# Minibinder substitutions against a DUF4142 domain-containing protein

The binder covers a mostly helical surface of a DUF4142 domain-containing protein from Ferruginibacter sp. The target's C-terminal helix runs through the middle of this site, presenting alanine, leucine and isoleucine side chains bordered by charged residues. The binder is a 65-residue minibinder with three helices.

Target sequence: MLTNATEINLEEIKLGKLAQQKGKLTVVKKLAEMMEDDYSKSMISLTALAREKSITIPNSLNHASEADYKELNNVPVSNFDLKYCDMMVNGHKVAIAMFEKDSTELNNPDIKQWAIATLPTLRKHLAHSILARAACEKIK

Starting binder sequence: MDLFLLALAFKYALAAEEAKKNGDKKAAKKAEKKYDKYFKKFEKYIKKNPKNDDDSELYKFLKSQ

Predicted structure:
């Protein structure tokens, strides 16, 4: 749980920084800023929990996250916004499913409660991502 | 009425972009603030419905706007 959550946080922060730099639409830049801010805050609480539980967590992107970053960074400028939003929608659907499963199946009550507390933020992110994606397609 | 709030947020997101395209920075900023306002109201709805499995319905709804 905490390793996967850390990998998600590290990836979302890095993708969010990239999209703030390369994004064009206002709604995309706002989405990217929200991602970096929220996942940076989440990383603080996650790190504190991991330390309390003596759990080792990653401090750098895994290979899949590095591939995601390269894919987004190499997209033509005209498609960057839509690609970022699509990645955010799909990635958050997967993350929500994972956290919903963990919130019901994990034995550790503190980690379980952290997953439950994180779900509202993930659902907020998904809603913003869906709106931003729709805006990208409408404005084309 | 929550989809109404989402529709308003979407309209202001589009308006912000139109104002930016026209070089009207004041109108763009104003539209951005309204986007933030109405989306924040919509966020209260999704907090009340934590098992919302209609993300494809949200997308379909926005596409129709």
């Amino acid at each position: 749980m905490l390793t996967n959550a850390t990998e998600i946080n590290l990836e979302e922060i890095k993708l969010g920084k990239l999209a703030q730099q390369k994004g064009k639409l206002t709604v995309v830049k706002k989405l990217a800023e929200m991602m970096e801010d929220d996942y940076s805050k989440s990383m603080i609480s996650l790190t504190a929990l991991a330390r309390e539980k003596s759990i080792t967590i990653p401090n750098s992107l895994n290979h899949a996250s590095e591939a995601d970053y390269k894919e987004l960074n190499n997209v033509p400028v005209s498609n960057f916004d839509l690609k970022y939003c699509d990645m955010m929608v799909n990635g958050h659907k997967v993350a929500i499913a994972m956290f919903e499963k963990d919130s019901t199946e994990l034995n550790n009550p503190d980690i379980k409660q952290w997953a439950i507390a994180t779900l509202p933020t993930l659902r907020k992110h998904l809603a913003h991502s869906i709106l931003a994606r729709a805006a990208c397609e409408k404005i084309k | 009425m929550d989809l109404f709030l989402l529709a308003l947020a979407f309209k202001y997101a589009l308006a912000a972009e139109e104002a930016k395209k026209n070089g009207d920075k004041k109108a763009a900023k104003k539209a951005e603030k309204k986007y933030d306002k109405y989306f924040k109201k919509f966020e209260k709805y999704i907090k009340k419905n934590p098992k919302n499995d209609d993300d494809s319905e949200l997308y379909k709804f926005l596409k129709s706007q």

Every structure here is a model, and every binding outcome is a prediction drawn from the modeled interface, not a measurement. Each step makes substitutions in the running best, initially the starting binder, and is compared with it. Substituted residues always belong to the binder, and the residues they contact belong to the target.

## Step 1: L14I + E17A + F39Y

In the binder's first helix, Leu14 rests on target Ala135, Lys138 and Ile139, while Glu17 lies against Leu25 and Ile139 and hydrogen-bonds to the Thr26 backbone. Phe39, in the second helix, covers Ala127, His128 and Leu131. For this variant, predicted affinity declines sharply. No reliable pose emerges. Alanine cannot keep the side-chain hydrogen bond, and tyrosine adds a hydroxyl at a largely nonpolar contact, so either may contribute.

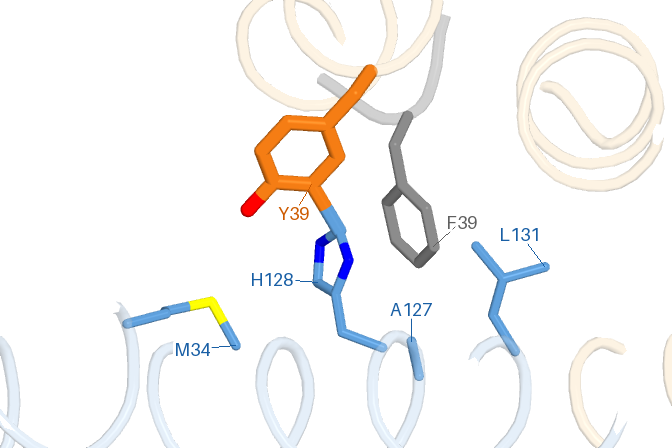
F39Y beside target Met34, Ala127, His128 and Leu131, with the old side chain gray, the new one orange and target residues blue. Throughout, dashed lines are the polar contacts of just the one model drawn; the text goes by what most predictions agree on, which may be fewer bonds.

## Step 2: E17Q + F42Y

Binder Glu17 bonds to the target's Thr26 backbone, and Phe42, in the second helix, only grazes Ala127. The substitutions enhance predicted affinity, and both carry forward. Gln17 keeps the glutamate's contacts without its charge, and Tyr42 settles against Ala127, although binder Lys20 loses a hydrogen bond to the target's Lys24 backbone. A neutral amide may better suit the nonpolar Leu25 and Ile139, but the added packing could also explain the gain.

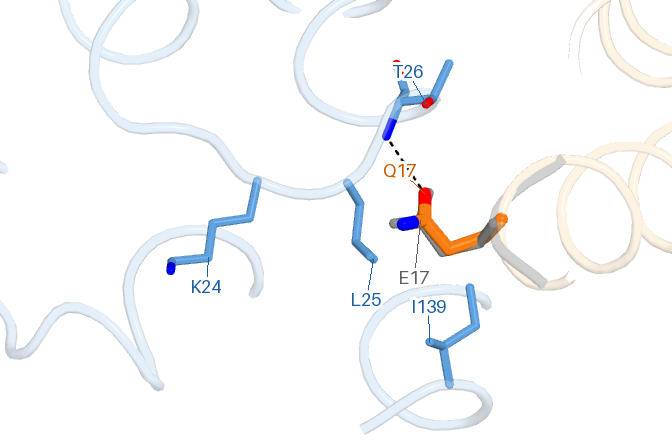
E17Q with target Lys24, Leu25, Thr26 and Ile139.

## Step 3: F10Y + E43G

Phe10, in the binder's first helix, sits on target Leu131, Ala134, Ala135 and Lys138. Glu43, in the second, leans on Lys124 and hydrogen-bonds to His128. The pair is predicted to be strongly affinity-reducing, and its placement is uncertain. Glycine removes the bonding side chain and tends to destabilize helices, which could matter whatever the tyrosine does.

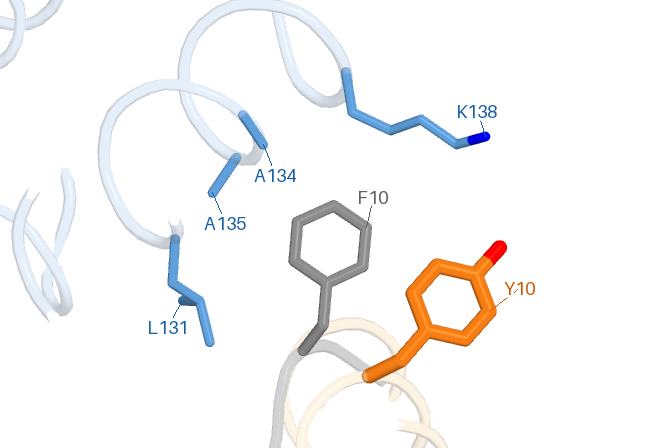
F10Y laid onto the earlier pose, with target Leu131, Ala134, Ala135 and Lys138.

## Step 4: F39M + I46L + P50L

Binder Phe39 covers target Ala127, His128 and Leu131, Ile46 skims Arg123, Lys124 and Ala127, and Pro50, in the following loop, meets Arg123. Against the running best, modeled affinity is much lower. The variant finds no dependable position. Losing a flat ring and loosening a proline-constrained loop are both plausible causes.

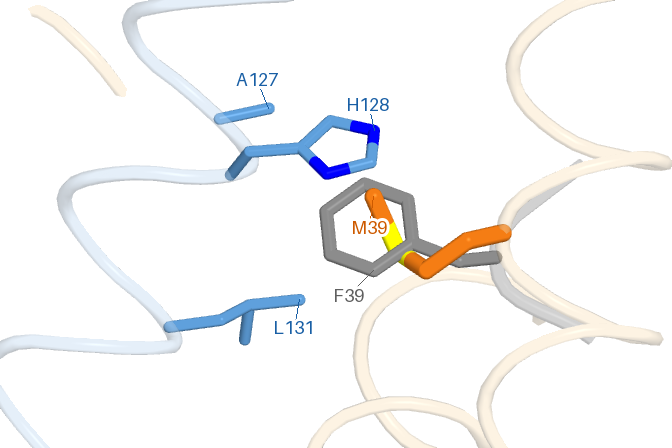
F39M with target Ala127, His128 and Leu131.

## Step 5: L6F + F10Y

Leu6, in the binder's first helix, has only a glancing contact with target Leu131, while Phe10 covers the patch around Ala134 and Ala135. The prediction is a large regression from the running best. The binder adopts a different pose, with Phe6 on Ala127 and Leu131, and Tyr10 touching and hydrogen-bonding to His128. The added bulk may favor this shift, and the new contacts apparently do not compensate for it.

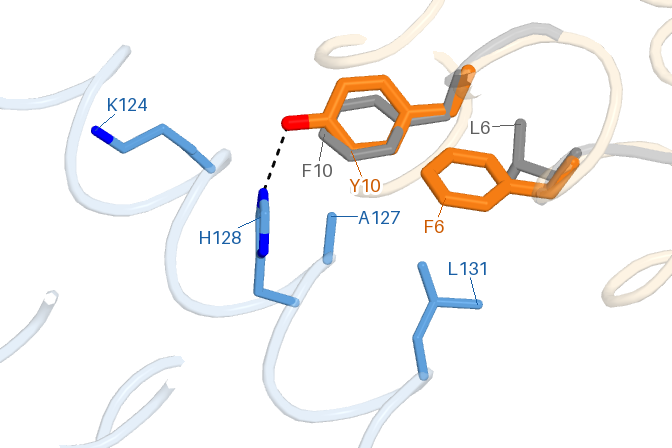
L6F + F10Y with target Lys124, Ala127, His128 and Leu131, the old binder laid onto the new pose.

## Step 6: D36E + F39I

In the binder's second helix, Asp36 forms a salt bridge with target Lys30, and Phe39 spans Ala127, His128 and Leu131. For this variant, computed affinity drops steeply, with no trustworthy pose. Glutamate keeps the charge but changes its reach, and β-branched isoleucine probably cannot cover the same surface as a ring.

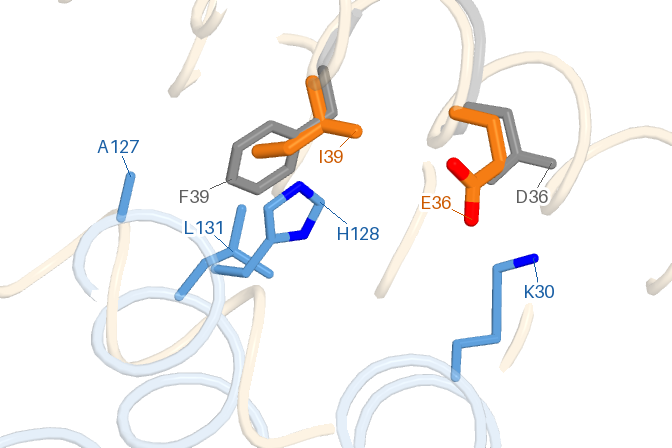
D36E + F39I laid onto the earlier pose, with target Lys30, Ala127, His128 and Leu131.

## Step 7: A13L + D55E

Ala13, in the binder's first helix, brushes target Leu131. Asp55, in the third, lies against Ile130 and forms a salt bridge with Lys93. The substitutions greatly reduce predicted affinity, and the model cannot place the binder reliably. Both side chains grow, so crowding is possible, though no contacts are available to show it.

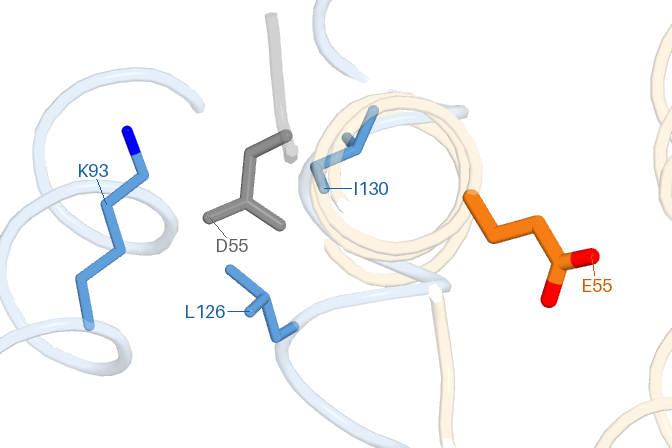
D55E laid onto the earlier pose, with target Lys93, Leu126 and Ile130.

## Step 8: F39L + Y59Q

Binder Phe39 rests beside target His128. Tyr59, in the third helix, covers Ile130, Arg133 and Ala134 and hydrogen-bonds to Glu137. The pair is modeled as strongly affinity-reducing, leaving the pose unresolved. Tyrosine, methionine, isoleucine and leucine at position 39 have now all accompanied large losses. This suggests a preference for phenylalanine, although none is tested alone.

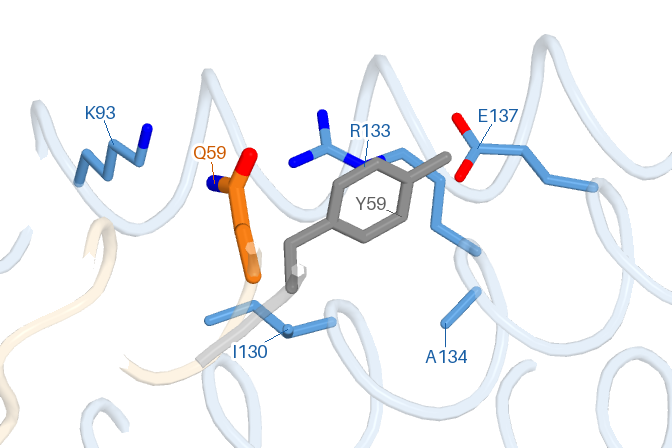
Y59Q with target Lys93, Ile130, Arg133, Ala134 and Glu137.

## Step 9: Q17E + D55Y

Binder Gln17 contacts target Leu25, Thr26 and Ile139, and Asp55 pairs with Lys93. Predicted affinity is lower than for the running best. Glu17 keeps its contacts and adds another hydrogen bond to Thr26, while Tyr55 lies on Leu126, Ala127 and Ile130 without the salt bridge.

Nearby contacts rearrange. Binder Lys51 and Asn52 hydrogen-bond to target Arg123 as Pro50 leaves it, and binder Gln65 bonds to Lys138. Binder Tyr59 and Leu62 lose their packing on Ala134 and Ile130, respectively. The lost salt bridge and packing, or the restored charge at position 17, may outweigh the new bonds.

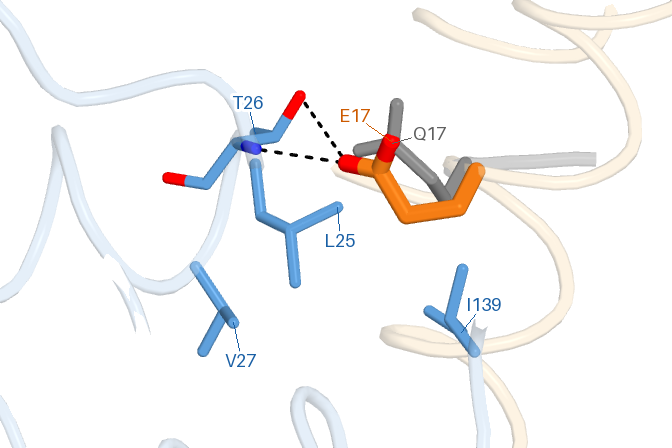
Q17E with target Leu25, Thr26, Val27 and Ile139.

## Step 10: F10L + L58I + L62I

Binder Phe10 covers the target's Ala134 and Ala135 patch. In the third helix, Leu58 meets Ile130, and Leu62 meets Ile130, Leu131 and Ala134. The computed result falls far below the running best, without a credible pose. All the replacements remain hydrophobic, which suggests that shape matters on this surface too.

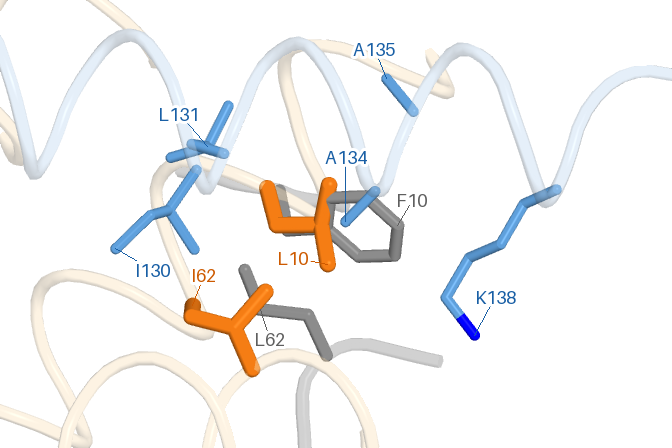
F10L + L62I with target Ile130, Leu131, Ala134, Ala135 and Lys138.

## Step 11: L14F + K47R

Binder Leu14 fits against target Ala135, Lys138 and Ile139, and Lys47, in the second helix, touches Pro120. For this variant, expected affinity declines markedly. Its placement is unreliable, so the cause is unclear, though a rigid ring may fit poorly where leucine sits.

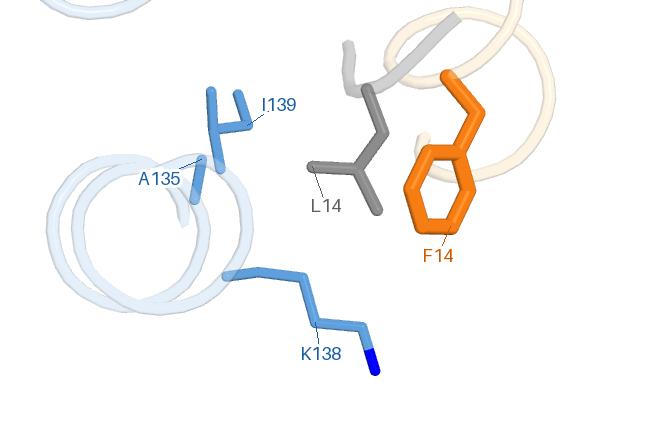
L14F laid onto the earlier pose, with target Ala135, Lys138 and Ile139.

## Step 12: F10W + E43D

Binder Phe10 lies over target Leu131, Ala134 and Ala135, and Glu43 reaches His128. The substitutions sharply reduce modeled affinity, and no convincing complex forms. Tryptophan may be too large for the patch, or aspartate too short to reach the histidine.

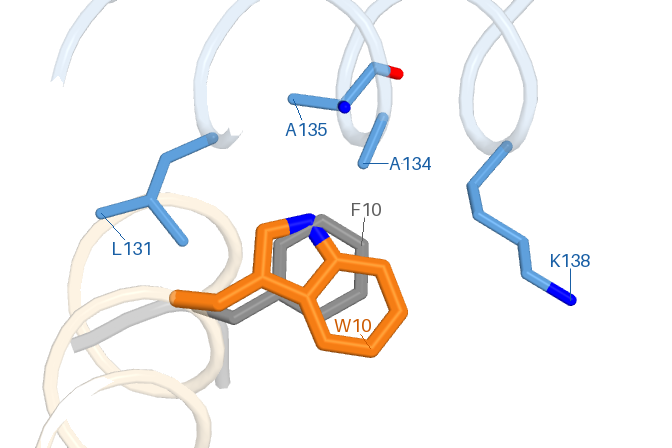
F10W with target Leu131, Ala134, Ala135 and Lys138.

## Step 13: F10Y + Y35L

Binder Phe10 shares target Leu131 with Tyr35, a second-helix residue that also contacts Val27 and Lys30 and hydrogen-bonds to His128. The prediction marks the pair as strongly affinity-reducing, with the pose in doubt. Leucine cannot make that hydrogen bond and is probably less able to bridge these two parts of the target.

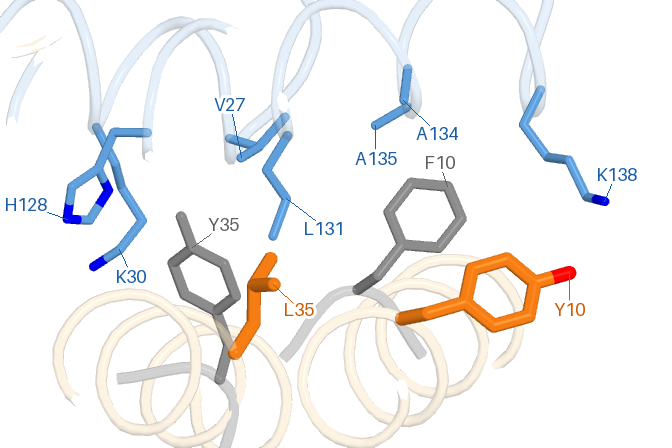
F10Y + Y35L laid onto the earlier pose, with target Val27, Lys30, His128, Leu131, Ala134, Ala135 and Lys138.

## Step 14: E43I + Q65S

Binder Glu43 contacts target Lys124 and His128, while the terminal Gln65 hardly reaches Lys138. Predicted affinity is far lower than for the running best, and the binder's position is undetermined. Glycine, aspartate and isoleucine at position 43 all accompany large losses, consistent with a need for both glutamate's length and its polar tip.

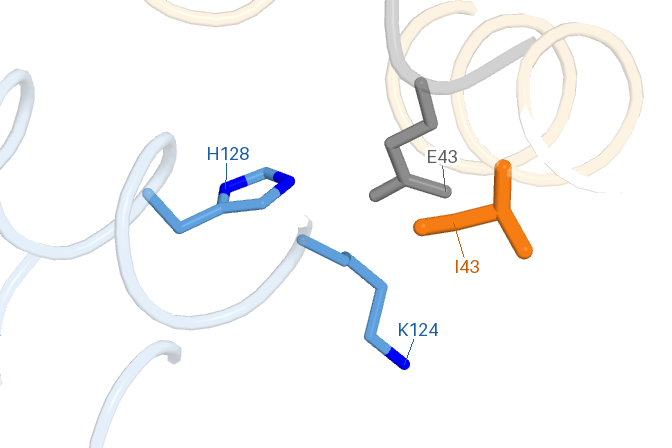
E43I with target Lys124 and His128.

## Step 15: F10Y + D53L + Y59T

Binder Phe10 covers the target's Ala134 and Ala135 patch, and Asp53, in the loop before the third helix, has no lasting target contact. Tyr59 lies on Ile130, Arg133 and Ala134 and bonds to Glu137. The prediction is a large improvement on the running best, and all three substitutions carry forward.

Tyr10 stays on Leu131, Ala134 and Ala135 and adds a hydrogen bond to the Ala134 backbone. Leu53 makes new contacts with Arg123, Leu126 and Ala127. Thr59 hydrogen-bonds to Arg133, which also gains a salt bridge from binder Asp55, while binder Tyr42 loses its packing on Ala127.

Leucine plausibly covers unused nonpolar surface, and the smaller threonine may let Arg133 approach Asp55. No substitution can take sole credit. F10Y also appears in steps 3, 5 and 13, so its value may depend on the accompanying changes.

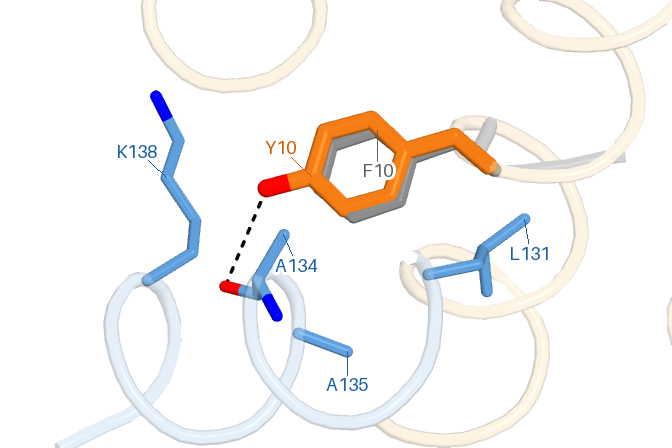
F10Y with target Leu131, Ala134, Ala135 and Lys138.

## Step 16: A9L + Y35M + L53V

Ala9, in the binder's first helix, grazes target Leu131. Tyr35 links Val27, Lys30 and Leu131 with His128, and Leu53 covers Arg123, Leu126 and Ala127. For this variant, computed affinity falls steeply, and no pose is well supported. Methionine lacks the tyrosine hydroxyl, valine has less reach than leucine, and Leu9 may crowd the interface.

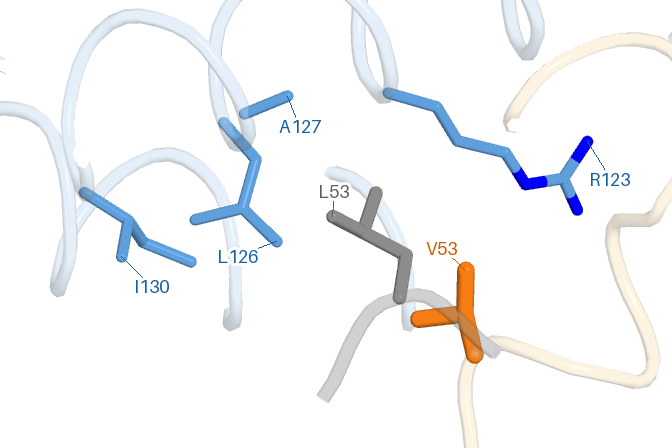
L53V laid onto the earlier pose, with target Arg123, Leu126, Ala127 and Ile130.

## Step 17: A13L + L14R

Binder Ala13 lightly touches target Leu131, and Leu14 sits on Ala135, Lys138 and Ile139. The substitutions greatly reduce predicted affinity. Leu13 gains contact with Val27 and Leu131, but Arg14 only skims Lys138. Binder Gln17 loses Leu25 and its bond to the Thr26 backbone, and binder Glu32 leaves Thr26. Arginine probably suits this nonpolar patch beside a lysine poorly, and Leu13 may wedge the surfaces apart.

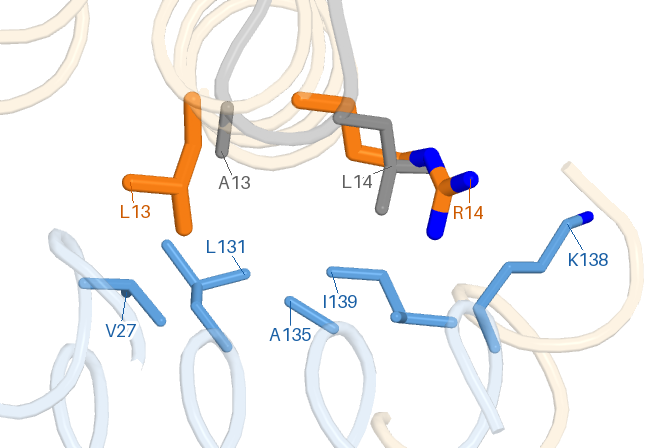
A13L + L14R with target Val27, Leu131, Ala135, Lys138 and Ile139.

## Step 18: Y42E + L53D

Binder Tyr42 now makes only marginal contact with target Ala127, while Leu53 lies on Arg123, Leu126 and Ala127. The pair is predicted to be strongly affinity-reducing, and the pose becomes uncertain. Both substitutions put carboxylates near nonpolar surface. The loss fits a useful role for Leu53, though Glu42 could also be responsible.

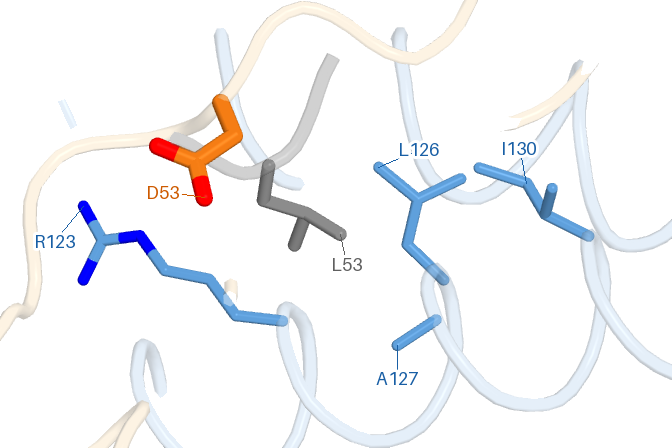
L53D with target Arg123, Leu126, Ala127 and Ile130.

## The design with F10Y + E17Q + F42Y + D53L + Y59T

The overall best is the step 15 design, which includes the substitutions from step 2. It is predicted to bind far better than the starting binder, and its interface is modeled with confidence.

Final binder sequence: MDLFLLALAYKYALAAQEAKKNGDKKAAKKAEKKYDKYFKKYEKYIKKNPKNLDDSELTKFLKSQ

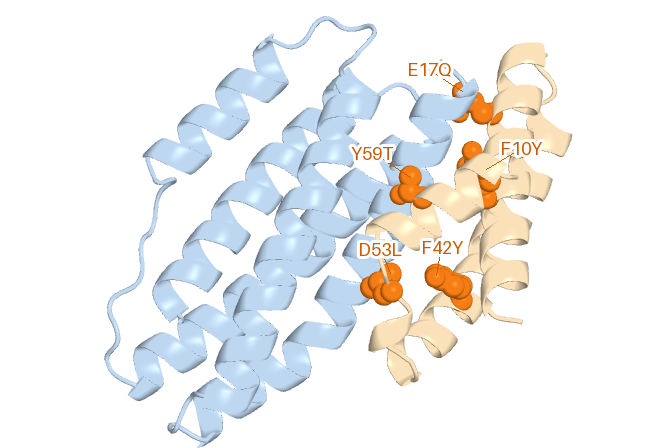
The whole final complex, with the target pale blue, the binder pale orange and the side chains that differ from the start as orange spheres.

## What this target wants from a binder

The predictions favor closely fitted hydrophobic cover along the target's C-terminal helix. On the binder, this means Tyr10 over Ala134 and Ala135, Leu14 by Ile139, Phe39 by His128 and Leu131, Leu53 on Leu126 and Ala127, and Leu58 and Leu62 on Ile130.

Around that core, they favor polar side chains of suitable reach. Binder Tyr35 and Glu43 hydrogen-bond to target His128, Gln17 to the Thr26 backbone and Thr59 to Arg133. The short acids Asp36 and Asp55 pair with target Lys30 and with Lys93 and Arg133, respectively.

The modeled outcomes argue against replacing binder Tyr35, Phe39 or Glu43, adding bulk at positions 6, 9 and 13, or placing charge at 14 and 53. Even conservative swaps often accompany large predicted losses. Because every step combines substitutions, these position-level preferences remain inferences.